# Side-chain chemistry of a minibinder against a Syntrophorhabdus helix-turn-helix domain

A protein surface that mixes nonpolar side chains with acids and bases poses an awkward problem: a binder has to cover the greasy parts while leaving each charge with either water or a partner. The site studied here, on a helix-turn-helix domain protein from an unclassified Syntrophorhabdus, is such a surface. All structures and binding changes below come from computation, with none tested in the lab.

Target sequence, possibly one domain of the protein: MKEVKIDYKRIPNCLRKCRKIAGYSQKQVALLLGIENAGMISRWENGSCFPSPVNIFRLAAVYHTMADALYIDLLRAVRREIQARRNQLEARRELVPE

Starting minibinder, 90 residues: MDKEEIRRLIEESERELAKHSDKFGKNRRLSRLVTIMIEVLFEFGNEEARNAQAAYYALLSDDDLNDEQTIRIFRSILRELIRLLKKILQ

The two are predicted to dock like this:
């Protein structure tokens, strides 16, 4: 089985759903974050780019949710990738098994 | 959180559930209540709260749900959390 790769052309996220649940427009979110260009909210939601780490926490506060909830699918994908790599290193005796 | 604070959290959550349940767009209070209730239940070591948290994450990541389905499931998670909190008060 080949190494698992994550294609970052579109970053998986739950931002749009969290925003819709909270009942905010993209413009309202931009205002709450102090961002002049609401187009950044759209780019984050589409997965075109990452918010800064601080803005991820700000979004979690705006939506009244946990920061990992915003990117839970990405976190799960990364966990699988790291576990596969850990297994490979253990098999090669370059890492002590857990 | 003491018993009186938990009682108030339950009352607030029940009031929010009594509102027009089909309406989407004004659910930021529900998001806050879900998060607080999960945190409280973990403080009391409630294992069933892990199932509620997992359901919440699954709801957020499910691309096949429309808005109405999403809010309906979200409210269902809130009801389960209220049930668990009431058990703590017993």
């Amino acid at each position: 089985m080949k190494e698992v790769k994550i294609d970052y052309k579109r970053i998986p996220n739950c931002l749009r759903k969290c925003r819709k649940i909270a009942g905010y427009s993209q413009k309202q979110v931009a205002l709450l974050l102090g961002i002049e260009n609401a187009g950044m909210i759209s780019r984050w939601e589409n997965g075109s780019c990452f918010p800064s780490p601080v803005n991820i926490f700000r979004l979690a506060a705006v939506y009244h949710t946990m920061a990992d909830a915003l990117y839970i699918d990405l976190l799960r994908a990364v966990r699988r990738e790291i576990q596969a790599r850990r297994n490979q290193l253990e098999a090669r005796r370059e890492l002590v098994p857990e | 959180m003491d018993k009186e604070e938990i009682r108030r959290l339950i009352e607030e959550s029940e009031r929010e559930l009594a509102k027009h349940s089909d309406k989407f767009g004004k659910n930021r209070r529900l998001s806050r209540l879900v998060t607080i209730m999960i945190e409280v239940l973990f403080e009391f070591g409630n294992e069933e709260a892990r199932n509620a948290q997992a359901a919440y994450y699954a709801l957020l990541s499910d691309d096949d749900l429309n808005d109405e389905q999403t809010i309906r499931i979200f409210r269902s998670i809130l009801r389960e959390l209220i049930r668990l909190l009431k058990k703590i008060l017993q």

Each mutant is made from the best design so far, called the parent, and compared with it. All mutations are in the binder.

## 1. p.Leu59Val

Binder Leu59, in helix 3, hydrogen-bonds through its backbone to target Lys17. With valine there, predicted affinity is essentially unchanged, and the parent stays.

Val59 keeps the bond, as expected for a contact that needs no particular side chain. Binder Arg28 loses target Tyr24 and binder Thr70 slips off target Lys17, at no evident net cost.

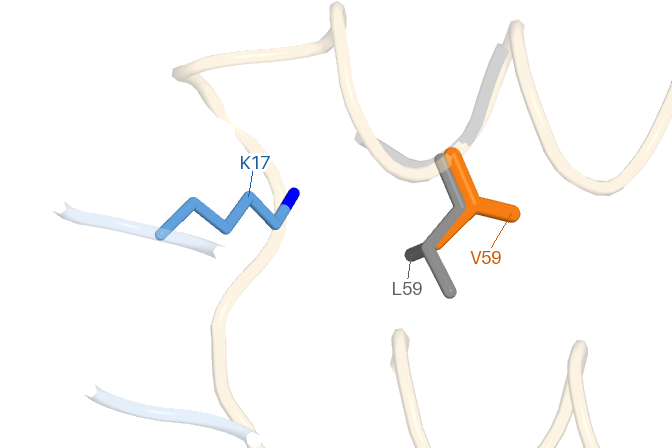
Binder p.Leu59Val beside target Lys17, with the old side chain gray, the new one orange and target residues blue. Dashes in these pictures mark polar contacts in a single prediction; the discussion ignores those that don't recur across predictions.

## 2. p.Arg32Tyr

In helix 2, binder Arg32 lies against target His64. The tyrosine mutant comes out level in the prediction and is not adopted.

Tyr32 also rests on the histidine, although binder Thr35 loses its hydrogen bond to that residue's backbone. A positive charge seems dispensable here, perhaps because an aromatic ring offers a flat face much as arginine does.

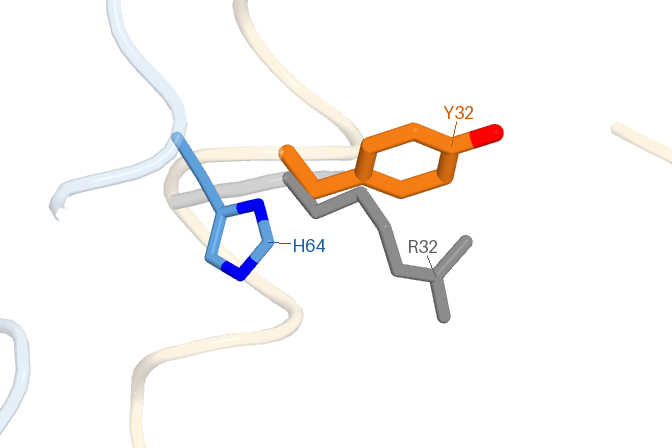
Binder p.Arg32Tyr with target His64.

## 3. p.Tyr56Phe

Binder Tyr56, in helix 3, hydrogen-bonds to target Thr65 and leans on target Met66. Phenylalanine keeps the ring but removes the hydroxyl. The modelled interaction gets weaker, so tyrosine remains.

The mutant cannot be placed reliably on the target. Since only the hydroxyl differs, its bond to Thr65 probably helps hold the binder in position.

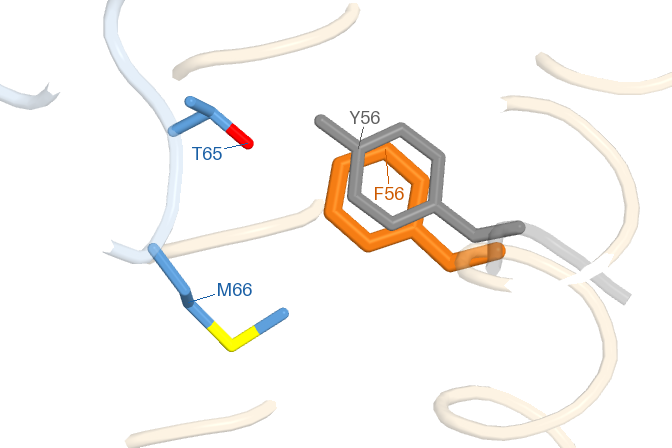
Binder p.Tyr56Phe near target Thr65 and Met66.

## 4. p.Leu60Arg

Binder Leu60, also in helix 3, nestles against target Cys14 and Cys18. The arginine mutant underperforms badly in silico and is discarded.

No dependable binding arrangement emerges. The likely trouble is that a long, charged side chain replaces a compact hydrocarbon in a nonpolar spot, where shedding water would be costly.

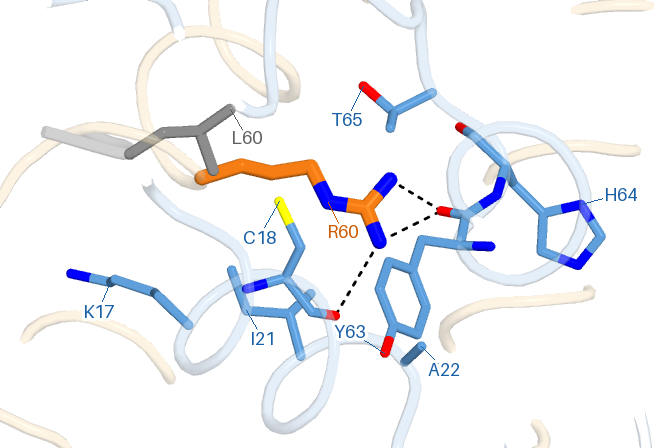
Binder p.Leu60Arg among target residues including Lys17, Cys18, Ile21 and Thr65.

## 5. p.Ser61Arg

The next helix 3 residue, binder Ser61, only grazes target Cys14, Ile72 and Asp73. Predicted affinity rises with arginine, and this mutant becomes the parent.

Arg61 forms a salt bridge with target Asp73 and lies along target Ile72 and Arg76. Binder Leu60 gains target Ala69 and Ile72, and binder Ile38 reaches target Met66, while binder Thr70 loses its packing on target Lys17. The charge pair and added nonpolar contact appear to outweigh any repulsion from Arg76.

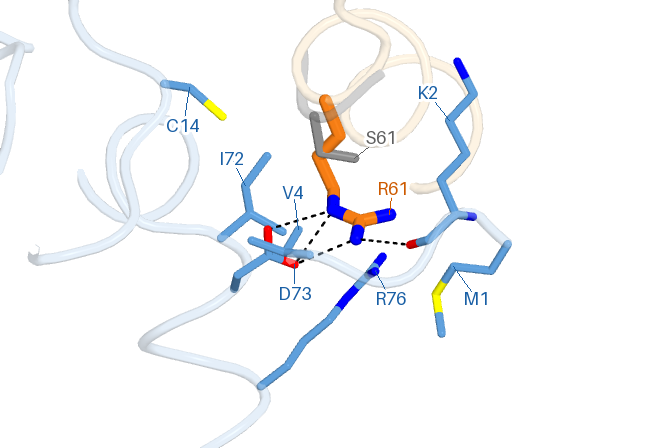
Binder p.Ser61Arg with target residues including Cys14, Ile72, Asp73 and Arg76.

## 6. p.Gln53Lys

Binder Gln53, in helix 3, makes only glancing contact with target Met66. The lysine mutant is superior by the score and takes over as parent, carrying Arg61 with it.

Lys53 now packs against the methionine, plausibly using its flexible hydrocarbon stem. Its positive tip may also suit nearby target Asp68, although no salt bridge is seen.

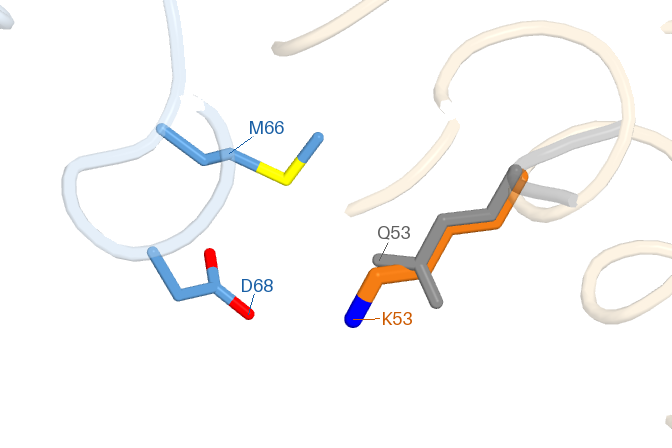
Binder p.Gln53Lys beside target Met66 and Asp68.

## 7. p.Thr70Asp

In this parent, binder Thr70 of helix 4 just brushes target Lys17 and Ile21. Aspartate comes out behind in the prediction, and the parent is kept.

Asp70 does form a salt bridge with Lys17, and the backbone of binder Leu59 bonds to that lysine too. However, binder Phe74 loses its packing on target Ile21. In this setting the new polar contacts may not repay the lost nonpolar one.

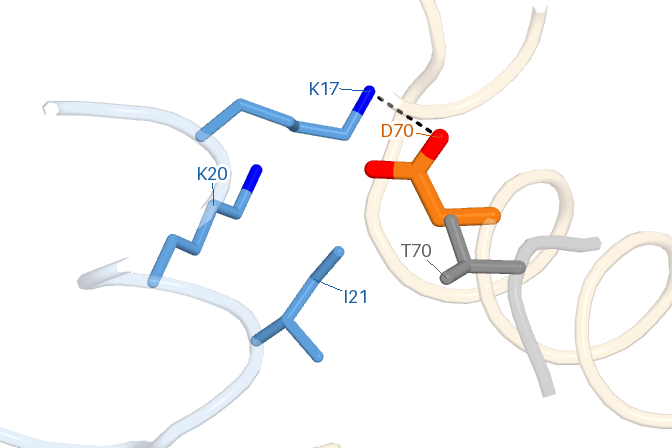
Binder p.Thr70Asp near target Lys17, Lys20 and Ile21.

## 8. p.Tyr57Ser/p.Leu60Gln/p.Arg61His/p.Thr70Asn

Binder Tyr57, in helix 3, covers target Met66, Asp68, Ala69 and Ile72 and hydrogen-bonds to Asp68. Binder Leu60 touches target Cys18, Ala69 and Ile72, Arg61 pairs with target Asp73, and Thr70 has little contact. Changing all four makes the modelled interaction much weaker, and none is retained.

The prediction finds no convincing placement. Removing an aromatic ring, a nonpolar anchor and a salt bridge together probably strips too much from helix 3, but the blame cannot be divided.

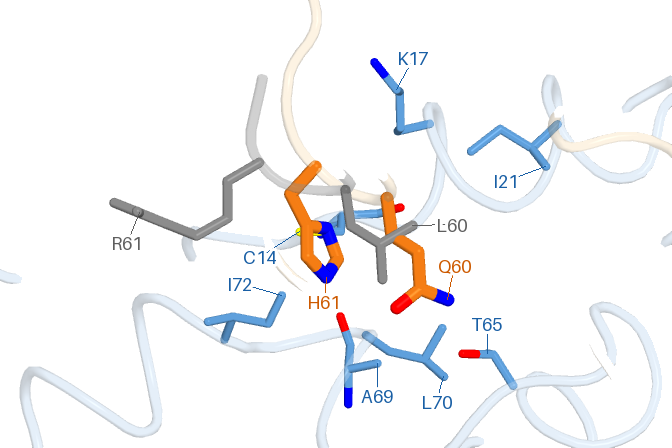
Binder p.Leu60Gln and p.Arg61His, overlaid on the parent's pose, with target residues including Cys14, Lys17, Ala69 and Ile72.

## 9. p.Leu65Val

Binder Leu65 sits in the loop between helices 3 and 4, scarcely touching target Lys17. Predicted affinity falls sharply with valine, so leucine stays.

Val65 has the same faint contact, which does not explain the drop. Elsewhere, binder Asn27, Lys53 and Leu60 lose target Ile21, Met66 and Ala69, respectively. The shorter, branched side chain may reshape the loop and shift the binder.

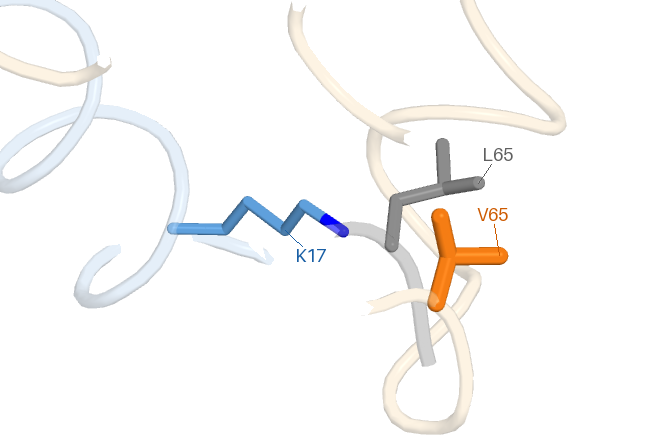
Binder p.Leu65Val next to target Lys17.

## 10. p.Lys26Ile/p.Arg28Tyr/p.Arg61Thr/p.Thr70Ile

In helix 2, binder Lys26 has no lasting target contact, while Arg28 bonds to the backbone of target Ala22 and lies against that residue, Tyr24 and His64. Binder Arg61 holds target Asp73, and Thr70 skims target Lys17 and Ile21. The combination is far inferior by the score and is dropped.

Ile26 still has no steady partner. Tyr28 touches Ala22 and bonds to His64, and Ile70 packs on Lys17. Thr61 hardly reaches the target, and binder Leu60 loses target Ile72. Undoing the helpful arginine at 61 is a plausible contributor, though it is not isolated here.

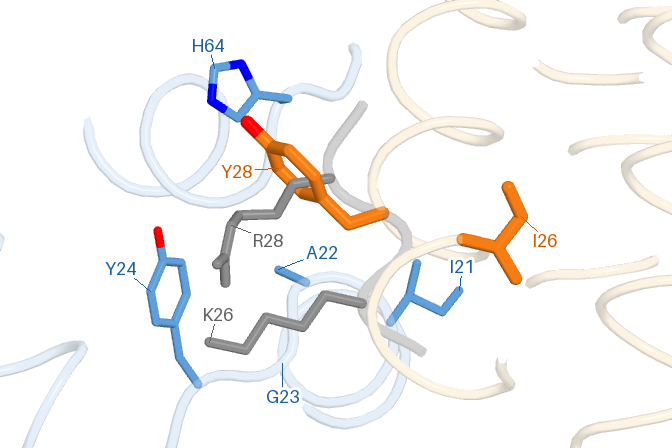
Binder p.Arg28Tyr and p.Lys26Ile near target residues including Ala22, Tyr24 and His64.

## 11. p.Arg32Asn

Binder Arg32 still rests on target His64. With asparagine, the mutant falls far behind in the prediction, leaving the parent in place.

Asn32 touches the histidine too, but binder Arg28 loses it and binder Asn27 leaves target Ile21. New hydrogen bonds from binder Arg28 and Leu59 to target Gly23 and Lys17 do not compensate. Since tyrosine is tolerated at 32 in the starting design, size probably matters more than charge.

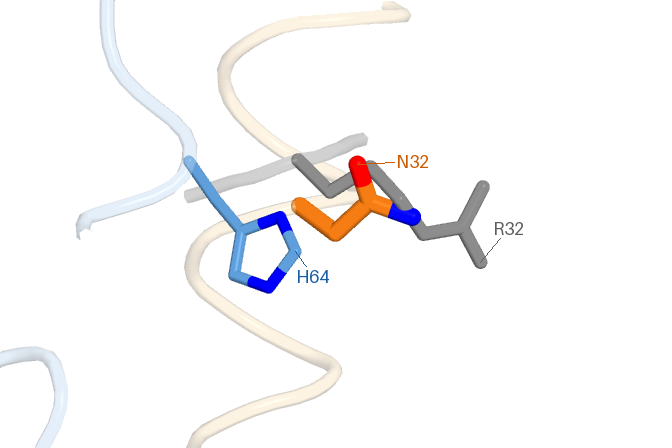
Binder p.Arg32Asn with target His64.

## 12. p.Phe24Met/p.Tyr56Trp/p.Tyr57Asn/p.Asp63Glu

Two binder loop residues have only light contacts: Phe24 with target Lys20 and Ile21, and Asp63 with target Lys17. Binder Tyr56 and Tyr57 flank target Met66 and bond to target Thr65 and Asp68, respectively. The mutant underperforms by a wide margin in silico and is set aside.

Met24 packs on Ile21, Glu63 forms a salt bridge with target Arg16, and Trp56 keeps a bond to Thr65. Yet neither Trp56 nor Asn57 covers Met66, and Asn57 retains only target Ile72, which binder Leu60 loses. The reduced packing may dominate, though no single mutation can be blamed.

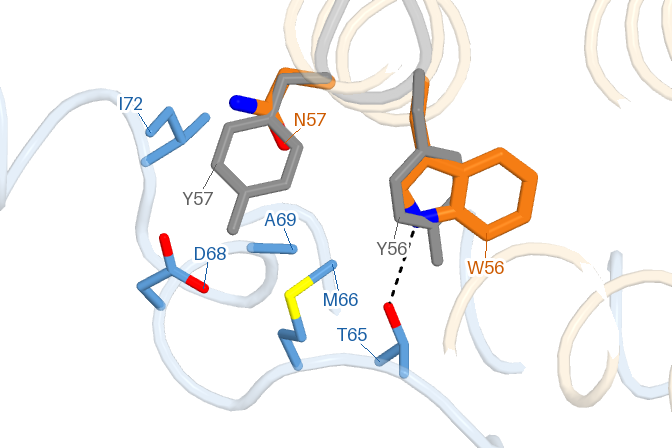
Binder p.Tyr57Asn and p.Tyr56Trp with target Thr65, Met66, Asp68, Ala69 and Ile72.

## 13. p.Leu60Trp

Binder Leu60 fits against target Cys18, Ala69 and Ile72. Tryptophan makes the modelled interaction markedly weaker and is not carried forward.

Trp60 keeps Cys18 but trades the other two for target Lys17, Ile21 and Thr65. Binder Tyr56 also loses its bond to Thr65. The large ring seems unable to sit where leucine does, suggesting that shape matters here as well as hydrophobicity.

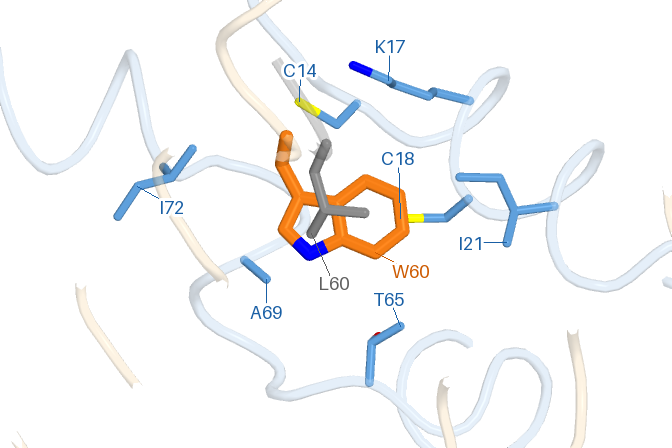
Binder p.Leu60Trp among target residues including Lys17, Cys18, Ile21, Thr65, Ala69 and Ile72.

## 14. p.Asn27Ala/p.Glu39Arg/p.Leu59Val/p.Thr70Asp

In helix 2, binder Asn27 packs on target Ile21, and Glu39 grazes target Met66. Binder Leu59 and Thr70 both lightly touch target Lys17, the latter also Ile21. This mutant outperforms the parent in silico, and all four mutations go forward.

Arg39 hydrogen-bonds to the backbone of target Thr65, and Asp70 pairs with Lys17, while Ala27 and Val59 make little contact. Binder Arg28 gives up target Tyr24, His64 and its bond to Ala22, gaining a main-chain bond with Ile21.

No one mutation can take the credit. Asp70 alone lowers predicted affinity in this same parent, so its value may depend on its companions. Here binder Phe74 stays on Ile21.

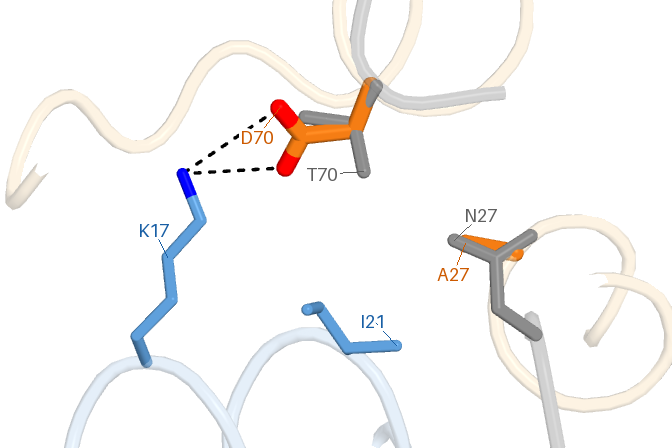
Binder p.Thr70Asp and p.Asn27Ala near target Lys17 and Ile21.

## 15. p.Lys53Trp

In the new parent, binder Lys53 only brushes target Asp68. Predicted affinity falls steeply with tryptophan, and lysine is kept.

Trp53 packs on target Met66, but binder Tyr57 loses that methionine and binder Leu60 loses target Ile72. The rigid ring may crowd its neighbours in a way that slender glutamine and lysine do not.

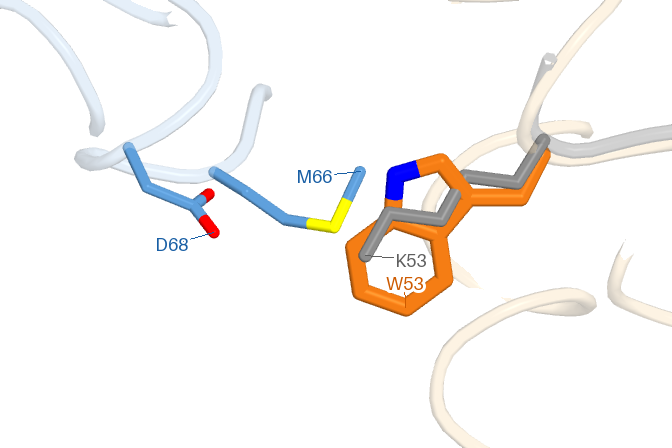
Binder p.Lys53Trp beside target Met66 and Asp68.

## 16. p.Leu60Arg

Binder Leu60 now contacts target Cys14, Cys18, Ala69 and Ile72. Arginine in this background is greatly inferior by the score, and the parent stands.

As in mutant 4, no trustworthy arrangement is found. The changes accumulated elsewhere apparently do nothing to make this nonpolar hollow accept a long, charged residue.

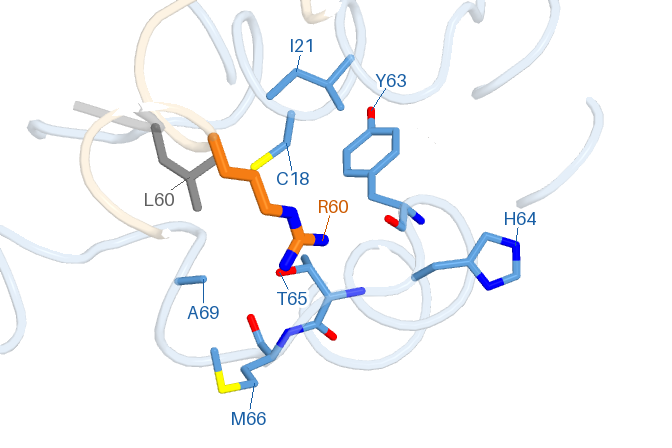
Binder p.Leu60Arg, overlaid on the parent's pose, with target residues including Cys18, Ile21, Thr65, Met66 and Ala69.

## 17. p.Arg39Met

Binder Arg39 hydrogen-bonds to the backbone of target Thr65. Methionine leaves the modelled interaction about as strong as before, so the parent remains.

Met39 packs against target Met66 instead. Either contact seems to serve, which suggests that the arginine's hydrogen bond is not essential to the gain in mutant 14.

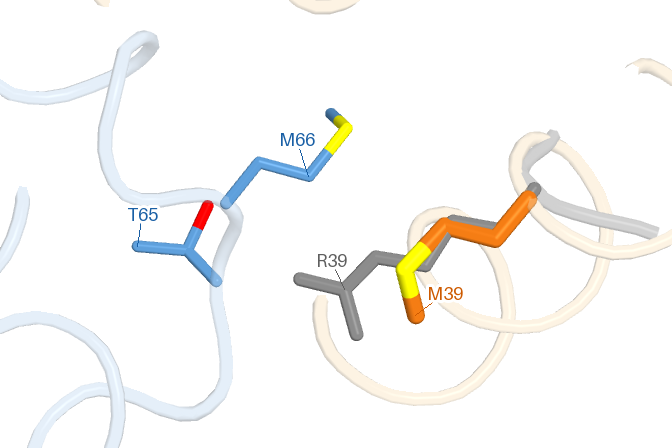
Binder p.Arg39Met near target Thr65 and Met66.

## The best design and what the target wants

Mutant 14 is the best overall, with a confidently modelled interface and predicted affinity far above the start. In full it is p.Asn27Ala/p.Glu39Arg/p.Gln53Lys/p.Leu59Val/p.Ser61Arg/p.Thr70Asp.

Final sequence: MDKEEIRRLIEESERELAKHSDKFGKARRLSRLVTIMIRVLFEFGNEEARNAKAAYYAVLRDDDLNDEQDIRIFRSILRELIRLLKKILQ

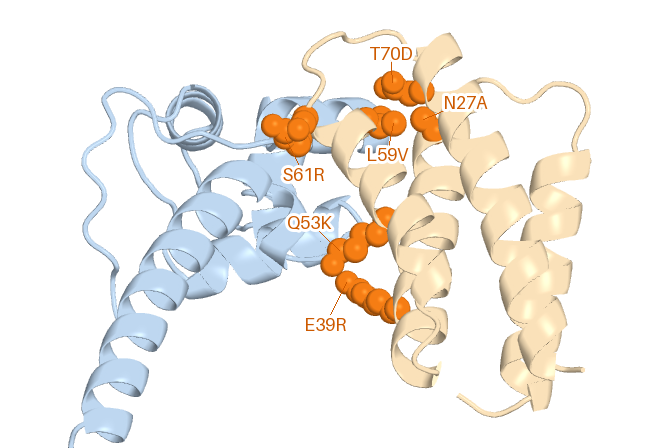
The whole final complex, with the target pale blue, the binder pale orange and side chains that differ from the start as orange spheres.

The predictions favor an interface built on binder helix 3. Position 60 wants a medium-sized nonpolar side chain, here leucine, against target Cys14, Cys18, Ala69 and Ile72. Tyrosine at 56 covers target Met66 and bonds to Thr65. Tyrosine at 57 spans target Met66 to Ile72 and bonds to Asp68, though it is only ever changed alongside other residues. Long basic side chains suit the flanks: arginine at 61 reaches target Asp73, and lysine fits at 53.

Around this core, the models favor a large side chain at binder position 32 against target His64 and leucine at 65, which finally lies on target Arg16 and Lys20. Binder Phe74 covers target Ile21, and the binder's loop backbone at 62 and 64 bonds to target Lys17. Aspartate at 70 pairs with that lysine but is favored only in combination. Binder position 39 accepts arginine or methionine, and 59 leucine or valine.

In the binder, the predictions argue against arginine or tryptophan at 60, tryptophan at 53, phenylalanine at 56, asparagine at 32 and valine at 65, and against any new contact that costs existing packing on target Ile21, Met66 or Ile72.